Student: The target is an integron-associated effector binding protein domain-containing protein from Thermodesulfobacteriota.

Its sequence: MARKKLEESEYEAYFDSLSKGMKEQVAEIEVMAVGIMDKEQTGWIPCYGISYDPPEKTISIMCEYIDHNIKKPREVWVKESDSGIAAIEITGAEGYIHLLKFKEPVAI

The starting minibinder: DDEARRRLAEVRAQLREARAQGATPRIRLEVDDASFRFIFPPDVDYPLPFIARILRSHRVLRLEIWIER

In silico complex, binder last:
């Protein structure tokens, strides 16, 4: 399993392509900061898409009953597996790590 | 941790109060570089563990709970 860093110029097209593969996808959202010792999972929830708005520099993750917006992300890493994208790791402007894990890898 | 538990208890209490009034509560949670909006229809509690994690791990800038008809 490999990690791949996306450049900001790639975010919009990459997330649009990923979202097309996410019909009926289930995902888990985790947000972490320095000093987090708890490994509790937030649970698997229906996840409808992920997008990037270049004018606002905002990543939006849209799930059932949860809208999650990350402004001015510093880094985006994707975890690639043999069968697709398994997770997306987003470093927020203040250093918080936002992890979107897919229950089944998403094919691009 | 102790502050996070107090905030979570407050969230649970406000959700209970809103639901007793027949309302669908919503939560807006803002931290330094992100925001979340949660919706709690009847019998939907699964976002609560996630909120608890945010309260433990982040400096919370805004925590609002409101209802819609």
């Amino acid at each position: 399993m490999a990690r791949k860093k996306l450049e900001e110029s790639e975010y919009e097209a990459y997330f649009d392509s990923l979202s097309k593969g996410m019909k009926e996808q289930v995902a888990e959202i985790e947000v972490m900061a320095v000093g987090i010792m708890d490994k509790e999972q937030t649970g698997w929830i229906p996840c409808y898409g992920i997008s990037y708005d270049p004018p606002e520099k905002t990543i939006s993750i849209m799930c059932e009953y949860i809208d999650h917006n990350i402004k001015k992300p510093r880094e985006v890493w994707v975890k690639e597996s043999d069968s697709g994208i398994a997770a997306i790791e987003i470093t927020g402007a203040e250093g918080y790590i936002h992890l979107l894990k897919f229950k089944e890898p998403v094919a691009i | 941790d102790d502050e996070a538990r107090r905030r979570l208890a407050e969230v649970r209490a406000q959700l209970r109060e809103a639901r007793a009034q027949g309302a669908t509560p919503r939560i807006r949670l803002e931290v330094d570089d992100a925001s979340f909006r949660f919706i709690f229809p009847p019998d939907v509690d699964y976002p609560l563990p996630f909120i608890a994690r945010i309260l433990r791990s982040h400096r919370v800038l805004r925590l609002e709970i409101w209802i819609e008809r």

Tutor: All structures and outcomes here come from computation, not from experiment.

Student: Suppose the binder swaps R to Q at position 53, a helix site resting against target E40. What happens to binding?

Tutor: Little change is predicted, so the starting design remains the reference, our best so far. Glutamine still meets E40 and adds a hydrogen bond to target Q41's backbone, suggesting the positive charge is dispensable.

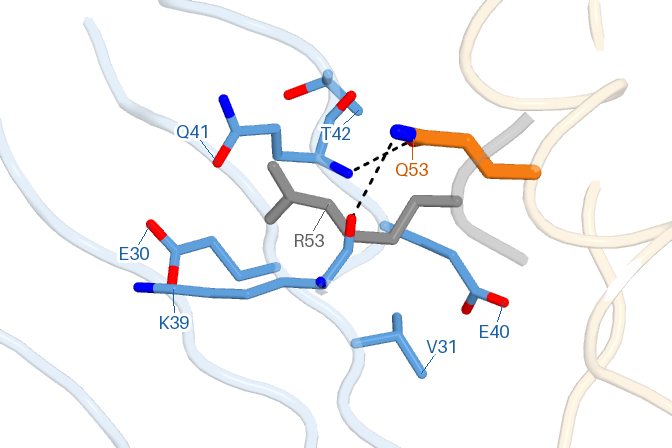
R to Q at position 53, old side chain gray and new orange, with target residues including E40 and Q41 in blue. These views use one predicted model apiece and draw its polar contacts as dashes; only those that persist from model to model count as bonds in the text.

Student: Binder loop residue D33 hydrogen-bonds to the target backbone at K71, A93 and E94, while helix residue F50 touches target T42. With D to R at position 33 and F to W at position 50, how would the binder fare?

Tutor: Likely worse than the reference. No reliable bound arrangement emerges. Both side chains grow, so crowding is possible, but neither can be singled out.

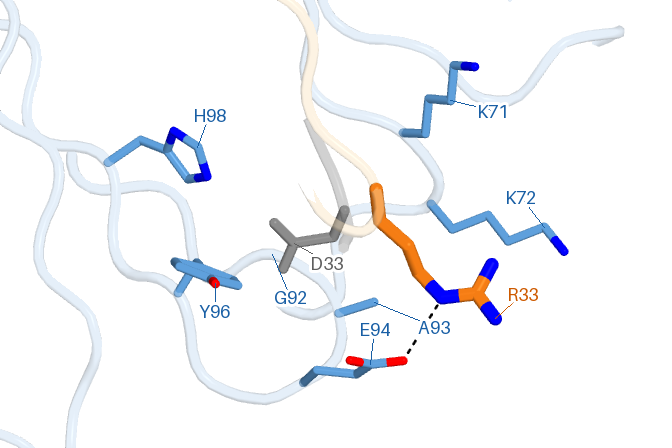
D to R at position 33, with target K71, A93 and E94.

Student: Might D to T at position 33, R to S at position 37 and P to D at position 47 be expected to weaken binding? Besides D33's bonds, this involves binder R37's salt bridge to target D67; the proline has no steady partner.

Tutor: Yes, poorer binding is expected. The candidate's placement is uncertain, though serine cannot form that salt bridge, which may contribute.

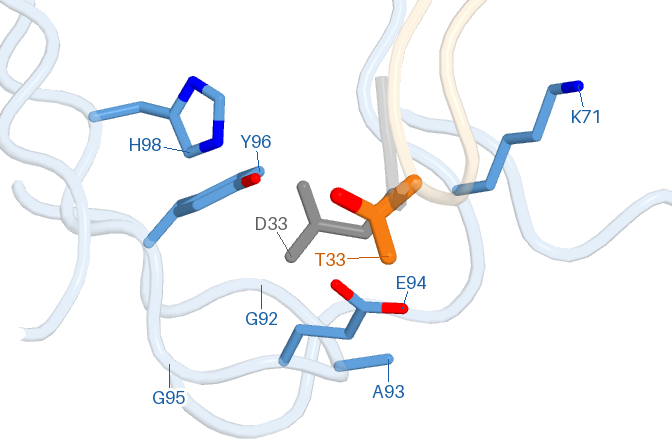
D to T at position 33, with target K71, E94 and Y96.

Student: Suppose F to A at position 50 alone removes the ring beside target T42. What follows?

Tutor: Binding is predicted to weaken, with no dependable pose. Alanine is probably too small to support the helix against the target.

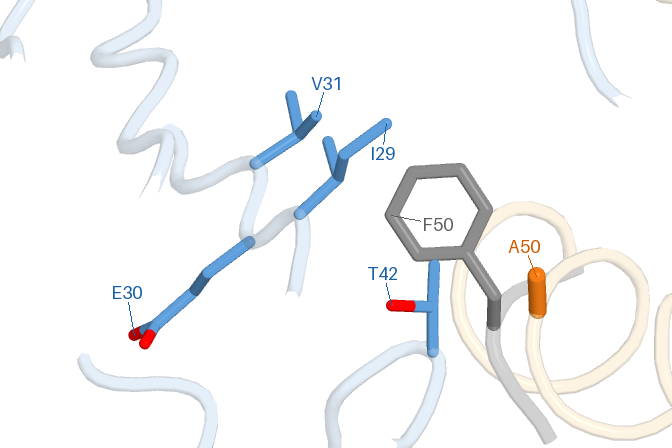
F to A at position 50, with target I29 and T42.

Student: Binder D32 lies near the like-charged target E94, and binder F36 against target H68. How would D to L at position 32 with F to L at position 36 fare?

Tutor: Likely worse than the reference. The pose is too uncertain to explain why, but losing the ring may outweigh any relief from repulsion.

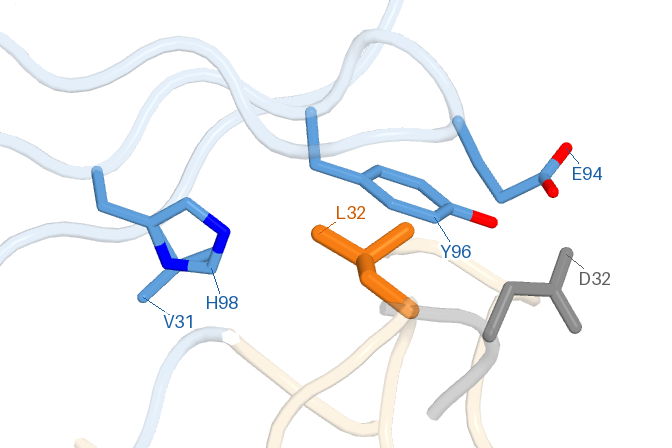
D to L at position 32, overlaid on the earlier design's pose, with target E94 and Y96.

Student: Might a candidate with I to T at position 39 and H to F at position 58 be expected to bind more poorly? Binder I39 pairs its backbone with target Y65, and loop residue H58 touches target Y96.

Tutor: No, far better binding is predicted, and this becomes the reference. Threonine keeps the pairing, while phenylalanine reaches target V31, A33, D38 and E40 as well as Y96. Covering that partly hydrophobic patch plausibly helps, although neither swap is tested alone.

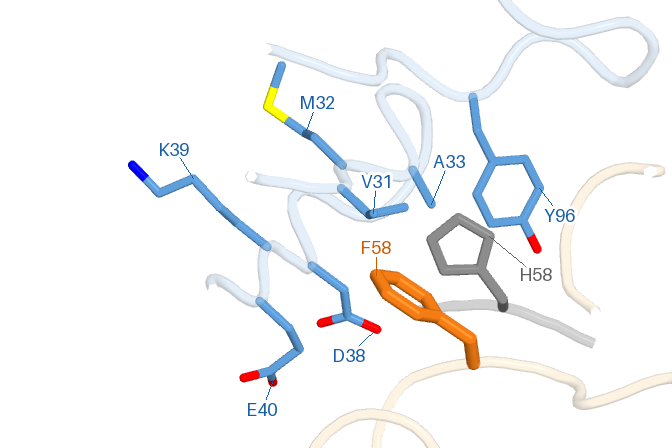
H to F at position 58, with target V31, A33 and Y96.

Student: Suppose we swap A to L at position 34, F to M at position 36 and Y to R at position 46. On the target, the alanine touches I70, the phenylalanine I29, V31, I66 and H68, and the tyrosine I45, E64 and Y65. What happens?

Tutor: Predicted binding weakens greatly. Leucine reaches target V31, H68 and H98, but methionine keeps only H68, and arginine trades the tyrosine's packing for a salt bridge to target E64. The new contacts apparently cannot replace the two rings.

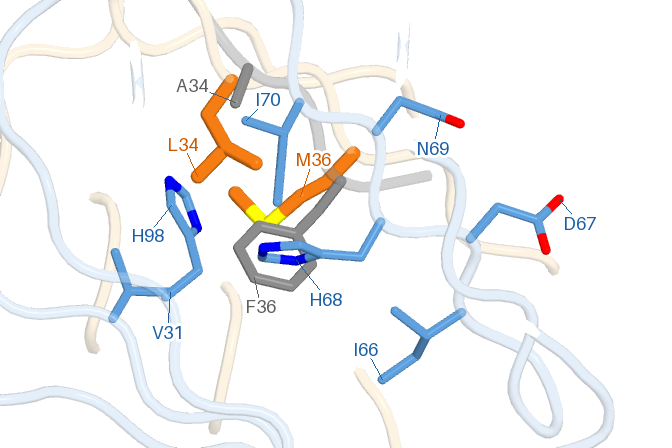
A to L at position 34 and F to M at position 36, with target V31, H68 and H98.

Student: How would the binder fare with D to E at position 33, F to H at position 50 and R to Q at position 53? The aspartate pairs with target K71's backbone, the phenylalanine lies along target E40 to T42, and the arginine forms a salt bridge with E40.

Tutor: Likely better, and all three carry forward. The pose shifts: the longer glutamate hydrogen-bonds to target H98, histidine bonds to target H68 while resting on I29 and I66, and glutamine bonds to target V31's backbone. Binder R56 now bridges to target E40. These polar groups seem well matched, but the credit belongs to the set.

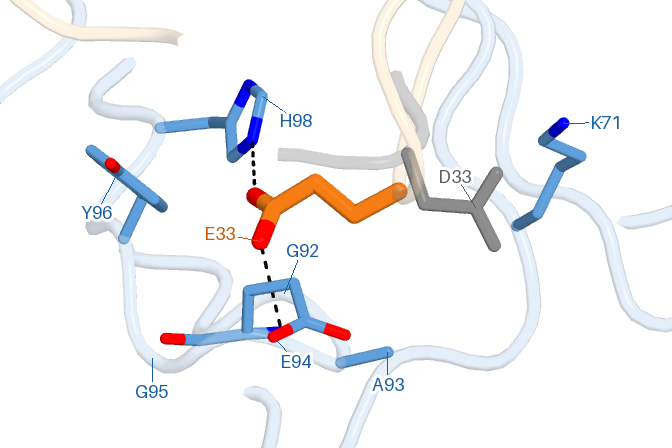
D to E at position 33, with target K71, E94 and H98.

Student: Might F to L at position 58, where the ring now touches target V31 and Y96, be predicted to weaken binding?

Tutor: No, similar binding is expected, and the reference stays. Leucine keeps both contacts and adds target M32 and A33, so hydrophobic bulk may matter more here than aromaticity.

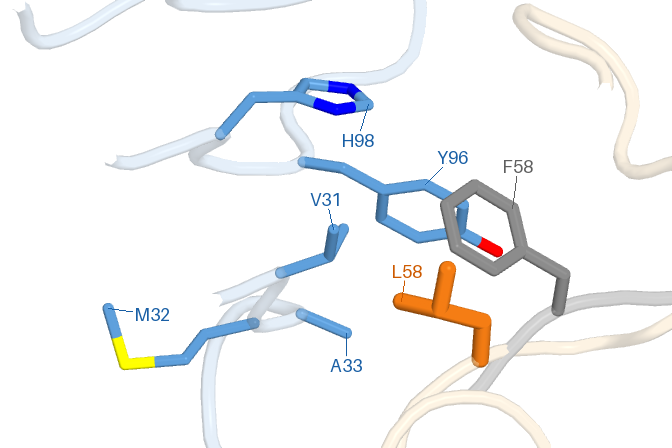
F to L at position 58, with target V31, M32, A33 and Y96.

Student: Suppose the binder takes E to Q at position 30, which has no steady target contact, and F to H at position 36, beside target H68. What happens?

Tutor: Much weaker binding is predicted, without a trustworthy pose. A polar ring may suit position 36 poorly, though the other swap could also matter.

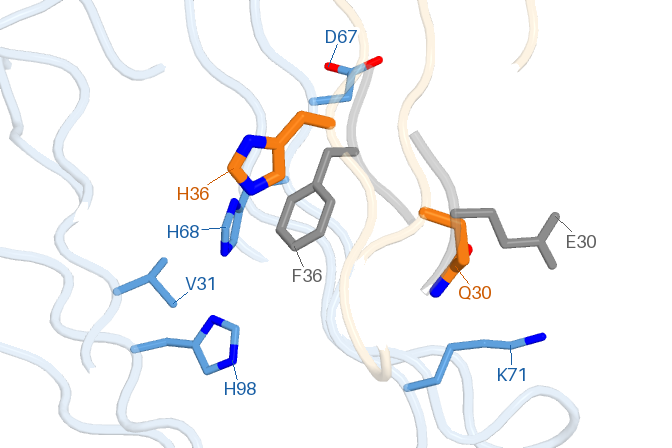
F to H at position 36 and E to Q at position 30, with target D67, H68 and K71.

Student: How would E to V at position 30, P to L at position 47 and H to S at position 50 fare? Binder E30 lacks a steady partner, P47 now meets target I66, and H50 contacts target I29, I66 and H68.

Tutor: Likely far worse than the reference. The candidate cannot be placed confidently. Serine may be too short to do histidine's job, and replacing proline may alter the helix.

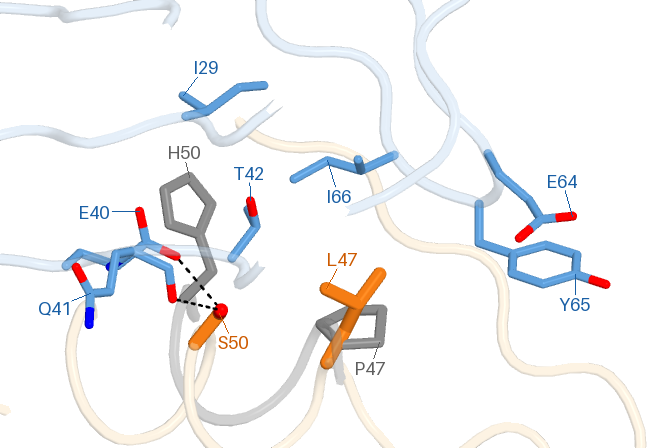
H to S at position 50 and P to L at position 47, with target I29 and I66.

Student: Might a candidate with Y to Q at position 46, S to A at position 57 and F to H at position 58 be predicted to bind more poorly? The tyrosine contacts target I45, E64 and Y65, the serine hydrogen-bonds with target Y96, and the phenylalanine touches target V31 and Y96.

Tutor: Yes, far poorer binding is expected. Glutamine retains only I45, alanine merely grazes the target, and histidine leaves V31 while bonding to target E40, which loses its salt bridge to binder R56. Reduced hydrophobic packing is a plausible cause.

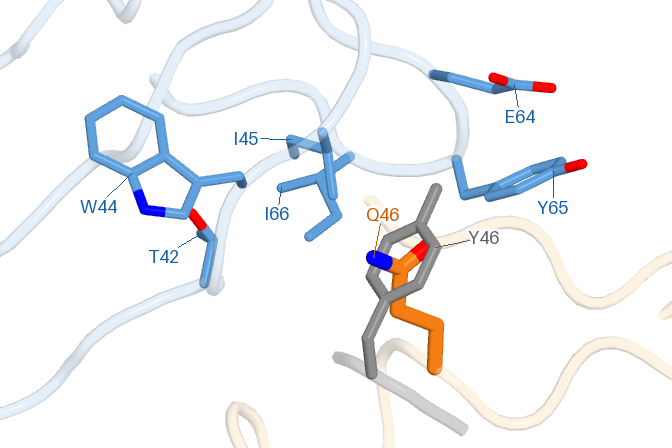
Y to Q at position 46, with target I45, E64 and Y65.

Student: Suppose we introduce E to D at position 33, R to Y at position 37 and F to L at position 38. Their target partners include H98, D67 and I66, respectively. What follows?

Tutor: Predicted binding drops sharply. The strand pairing and I66 contact survive, but the shorter aspartate misses H98, and binder Q53 loses its bond to target V31. These changes may explain only part of so large a drop.

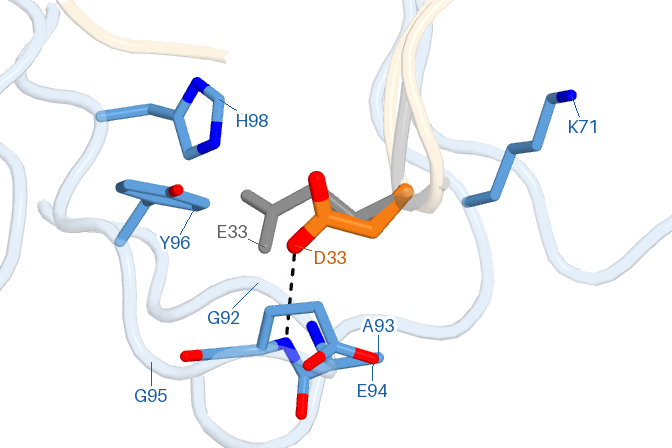
E to D at position 33, with target A93, E94 and H98.

Student: Were the binder to carry E to N at position 33 and H to N at position 50, replacing the partners of target H98 and H68, how would it fare?

Tutor: Likely far worse, with no reliable pose. Asparagine can hydrogen-bond, but perhaps lacks glutamate's reach and histidine's packing surface.

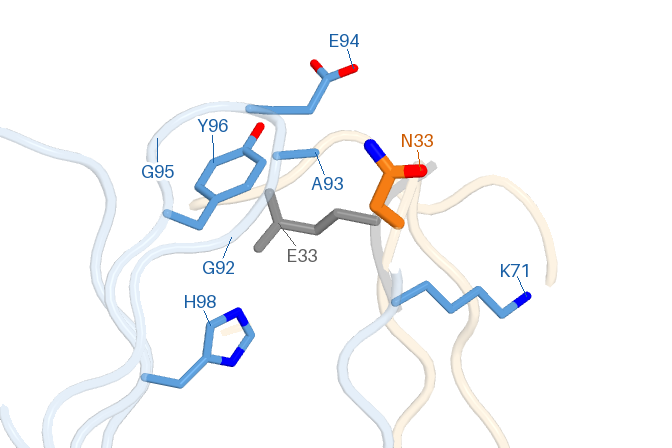
E to N at position 33, with target E94, Y96 and H98.

Student: Might V to L at position 31, A to L at position 34 and S to T at position 35 be predicted to weaken binding? The first two strand residues only brush the target, around K71, while the serine pairs with target N69's backbone.

Tutor: Yes, much weaker binding is expected. Both leucines reach target Y96 and the pairing holds, but binder H50 and Q53 exchange their bonds to target H68 and V31 for others. Extra bulk on the strands may displace the helix.

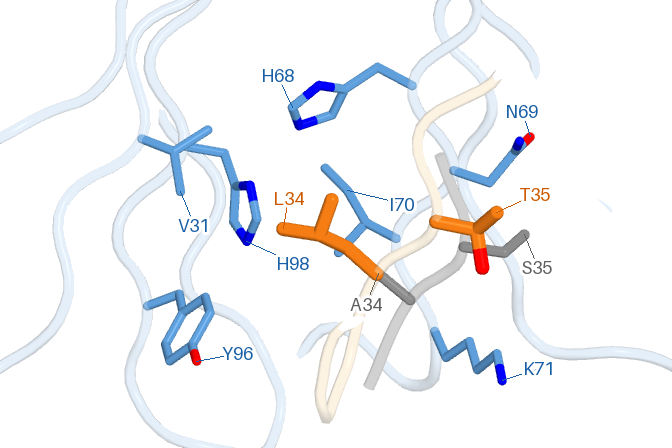
A to L at position 34 and S to T at position 35, with target N69, I70 and Y96.

Student: Suppose we swap S to V at position 57, a helix site with a backbone hydrogen bond to target Y96. What happens?

Tutor: Binding is predicted to improve, making this the reference. Valine nestles against target V31, M32 and Y96. Its branched, nonpolar side chain probably covers that patch better than serine can.

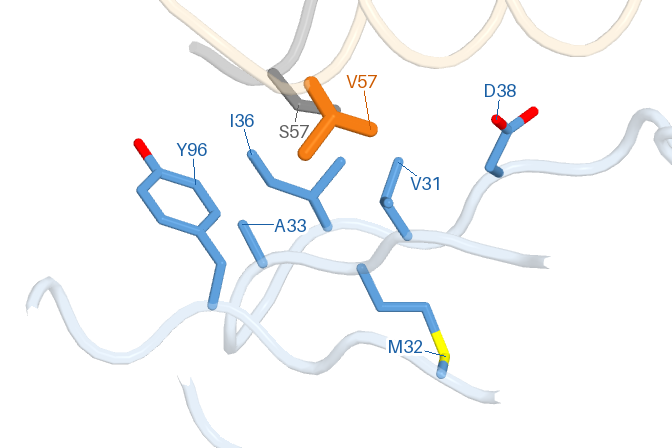
S to V at position 57, with target V31, M32 and Y96.

Student: How would D to S at position 1, D to G at position 32 and R to P at position 59 fare? Of these loop residues, only binder D32 has a steady contact, with target E94.

Tutor: Likely better, and this candidate becomes the reference. Glycine hardly meets E94, proline skims target Y96, and serine has no steady partner. Less charge repulsion or altered loop shape may help, but binder E33 now lies close to E94, so the explanation is uncertain.

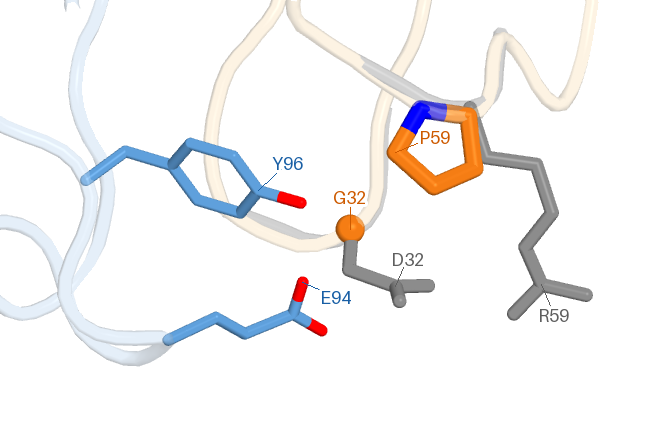
D to G at position 32 and R to P at position 59, with target E94 and Y96.

Student: Might V to T at position 31, a binder strand site currently without steady target contact, be expected to weaken binding?

Tutor: No, similar binding is expected, and the reference stays. Threonine only grazes target K71, and its valine-like shape probably disturbs little.

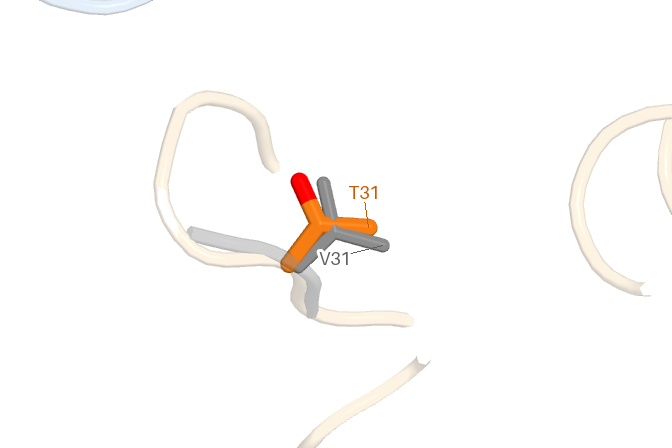
V to T at position 31, with no target residue close enough to draw.

Student: Suppose we swap Y to A at position 46 and I to A at position 54. The tyrosine contacts target I45, E64 and Y65, while the isoleucine brushes target V31. What happens?

Tutor: Weaker binding is predicted. On the binder, A46 just skims target T42 and I45, A54 has no steady contact, and T39 stops resting on target Y65. Losing the ring probably matters, though trimming isoleucine could also loosen the binder's fold.

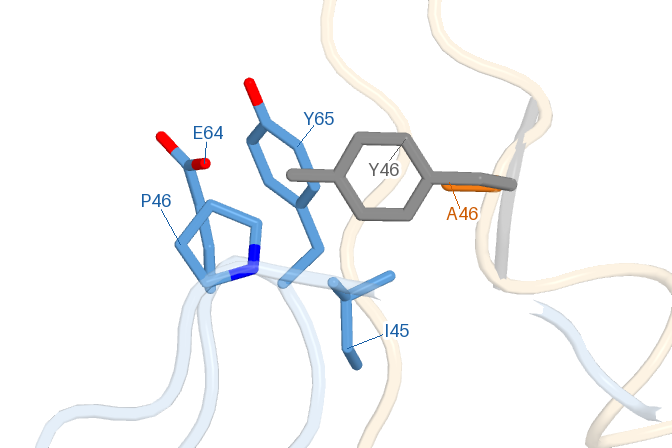
Y to A at position 46, with target I45, E64 and Y65.

Student: Which design comes out best overall?

Tutor: The one carrying S1, G32, E33, T39, H50, Q53, V57, F58 and P59, predicted to bind far better than the start, with a confidently modelled interface.

Its sequence: SDEARRRLAEVRAQLREARAQGATPRIRLEVGEASFRFTFPPDVDYPLPHIAQILRVFPVLRLEIWIER

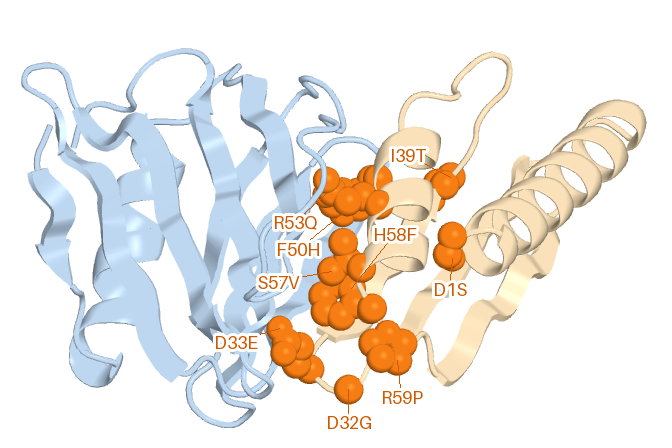
The whole final complex, target pale blue and binder pale orange, with side chains that differ from the start as orange spheres.

Student: What does this target want from a binder?

Tutor: The predictions favor backbone pairing of binder positions 33, 35, 37 and 39 with target K71, N69, D67 and Y65, supported by rings at binder positions 36, 38 and 46. They also favor hydrophobic cover for target V31 and Y96: valine at position 57, the only gain traced to a single swap, and phenylalanine or leucine at 58.

Among polar residues, they favor binder E33 reaching target H98 and binder H50 meeting target H68, with binder Q53 bonding to the target backbone and R56 pairing with target E40. They disfavor shortening positions 33 and 50, putting leucine at 34, removing the supporting rings, or placing histidine at 36 or 58. Most of these preferences come from combined swaps, so each position's share remains an inference.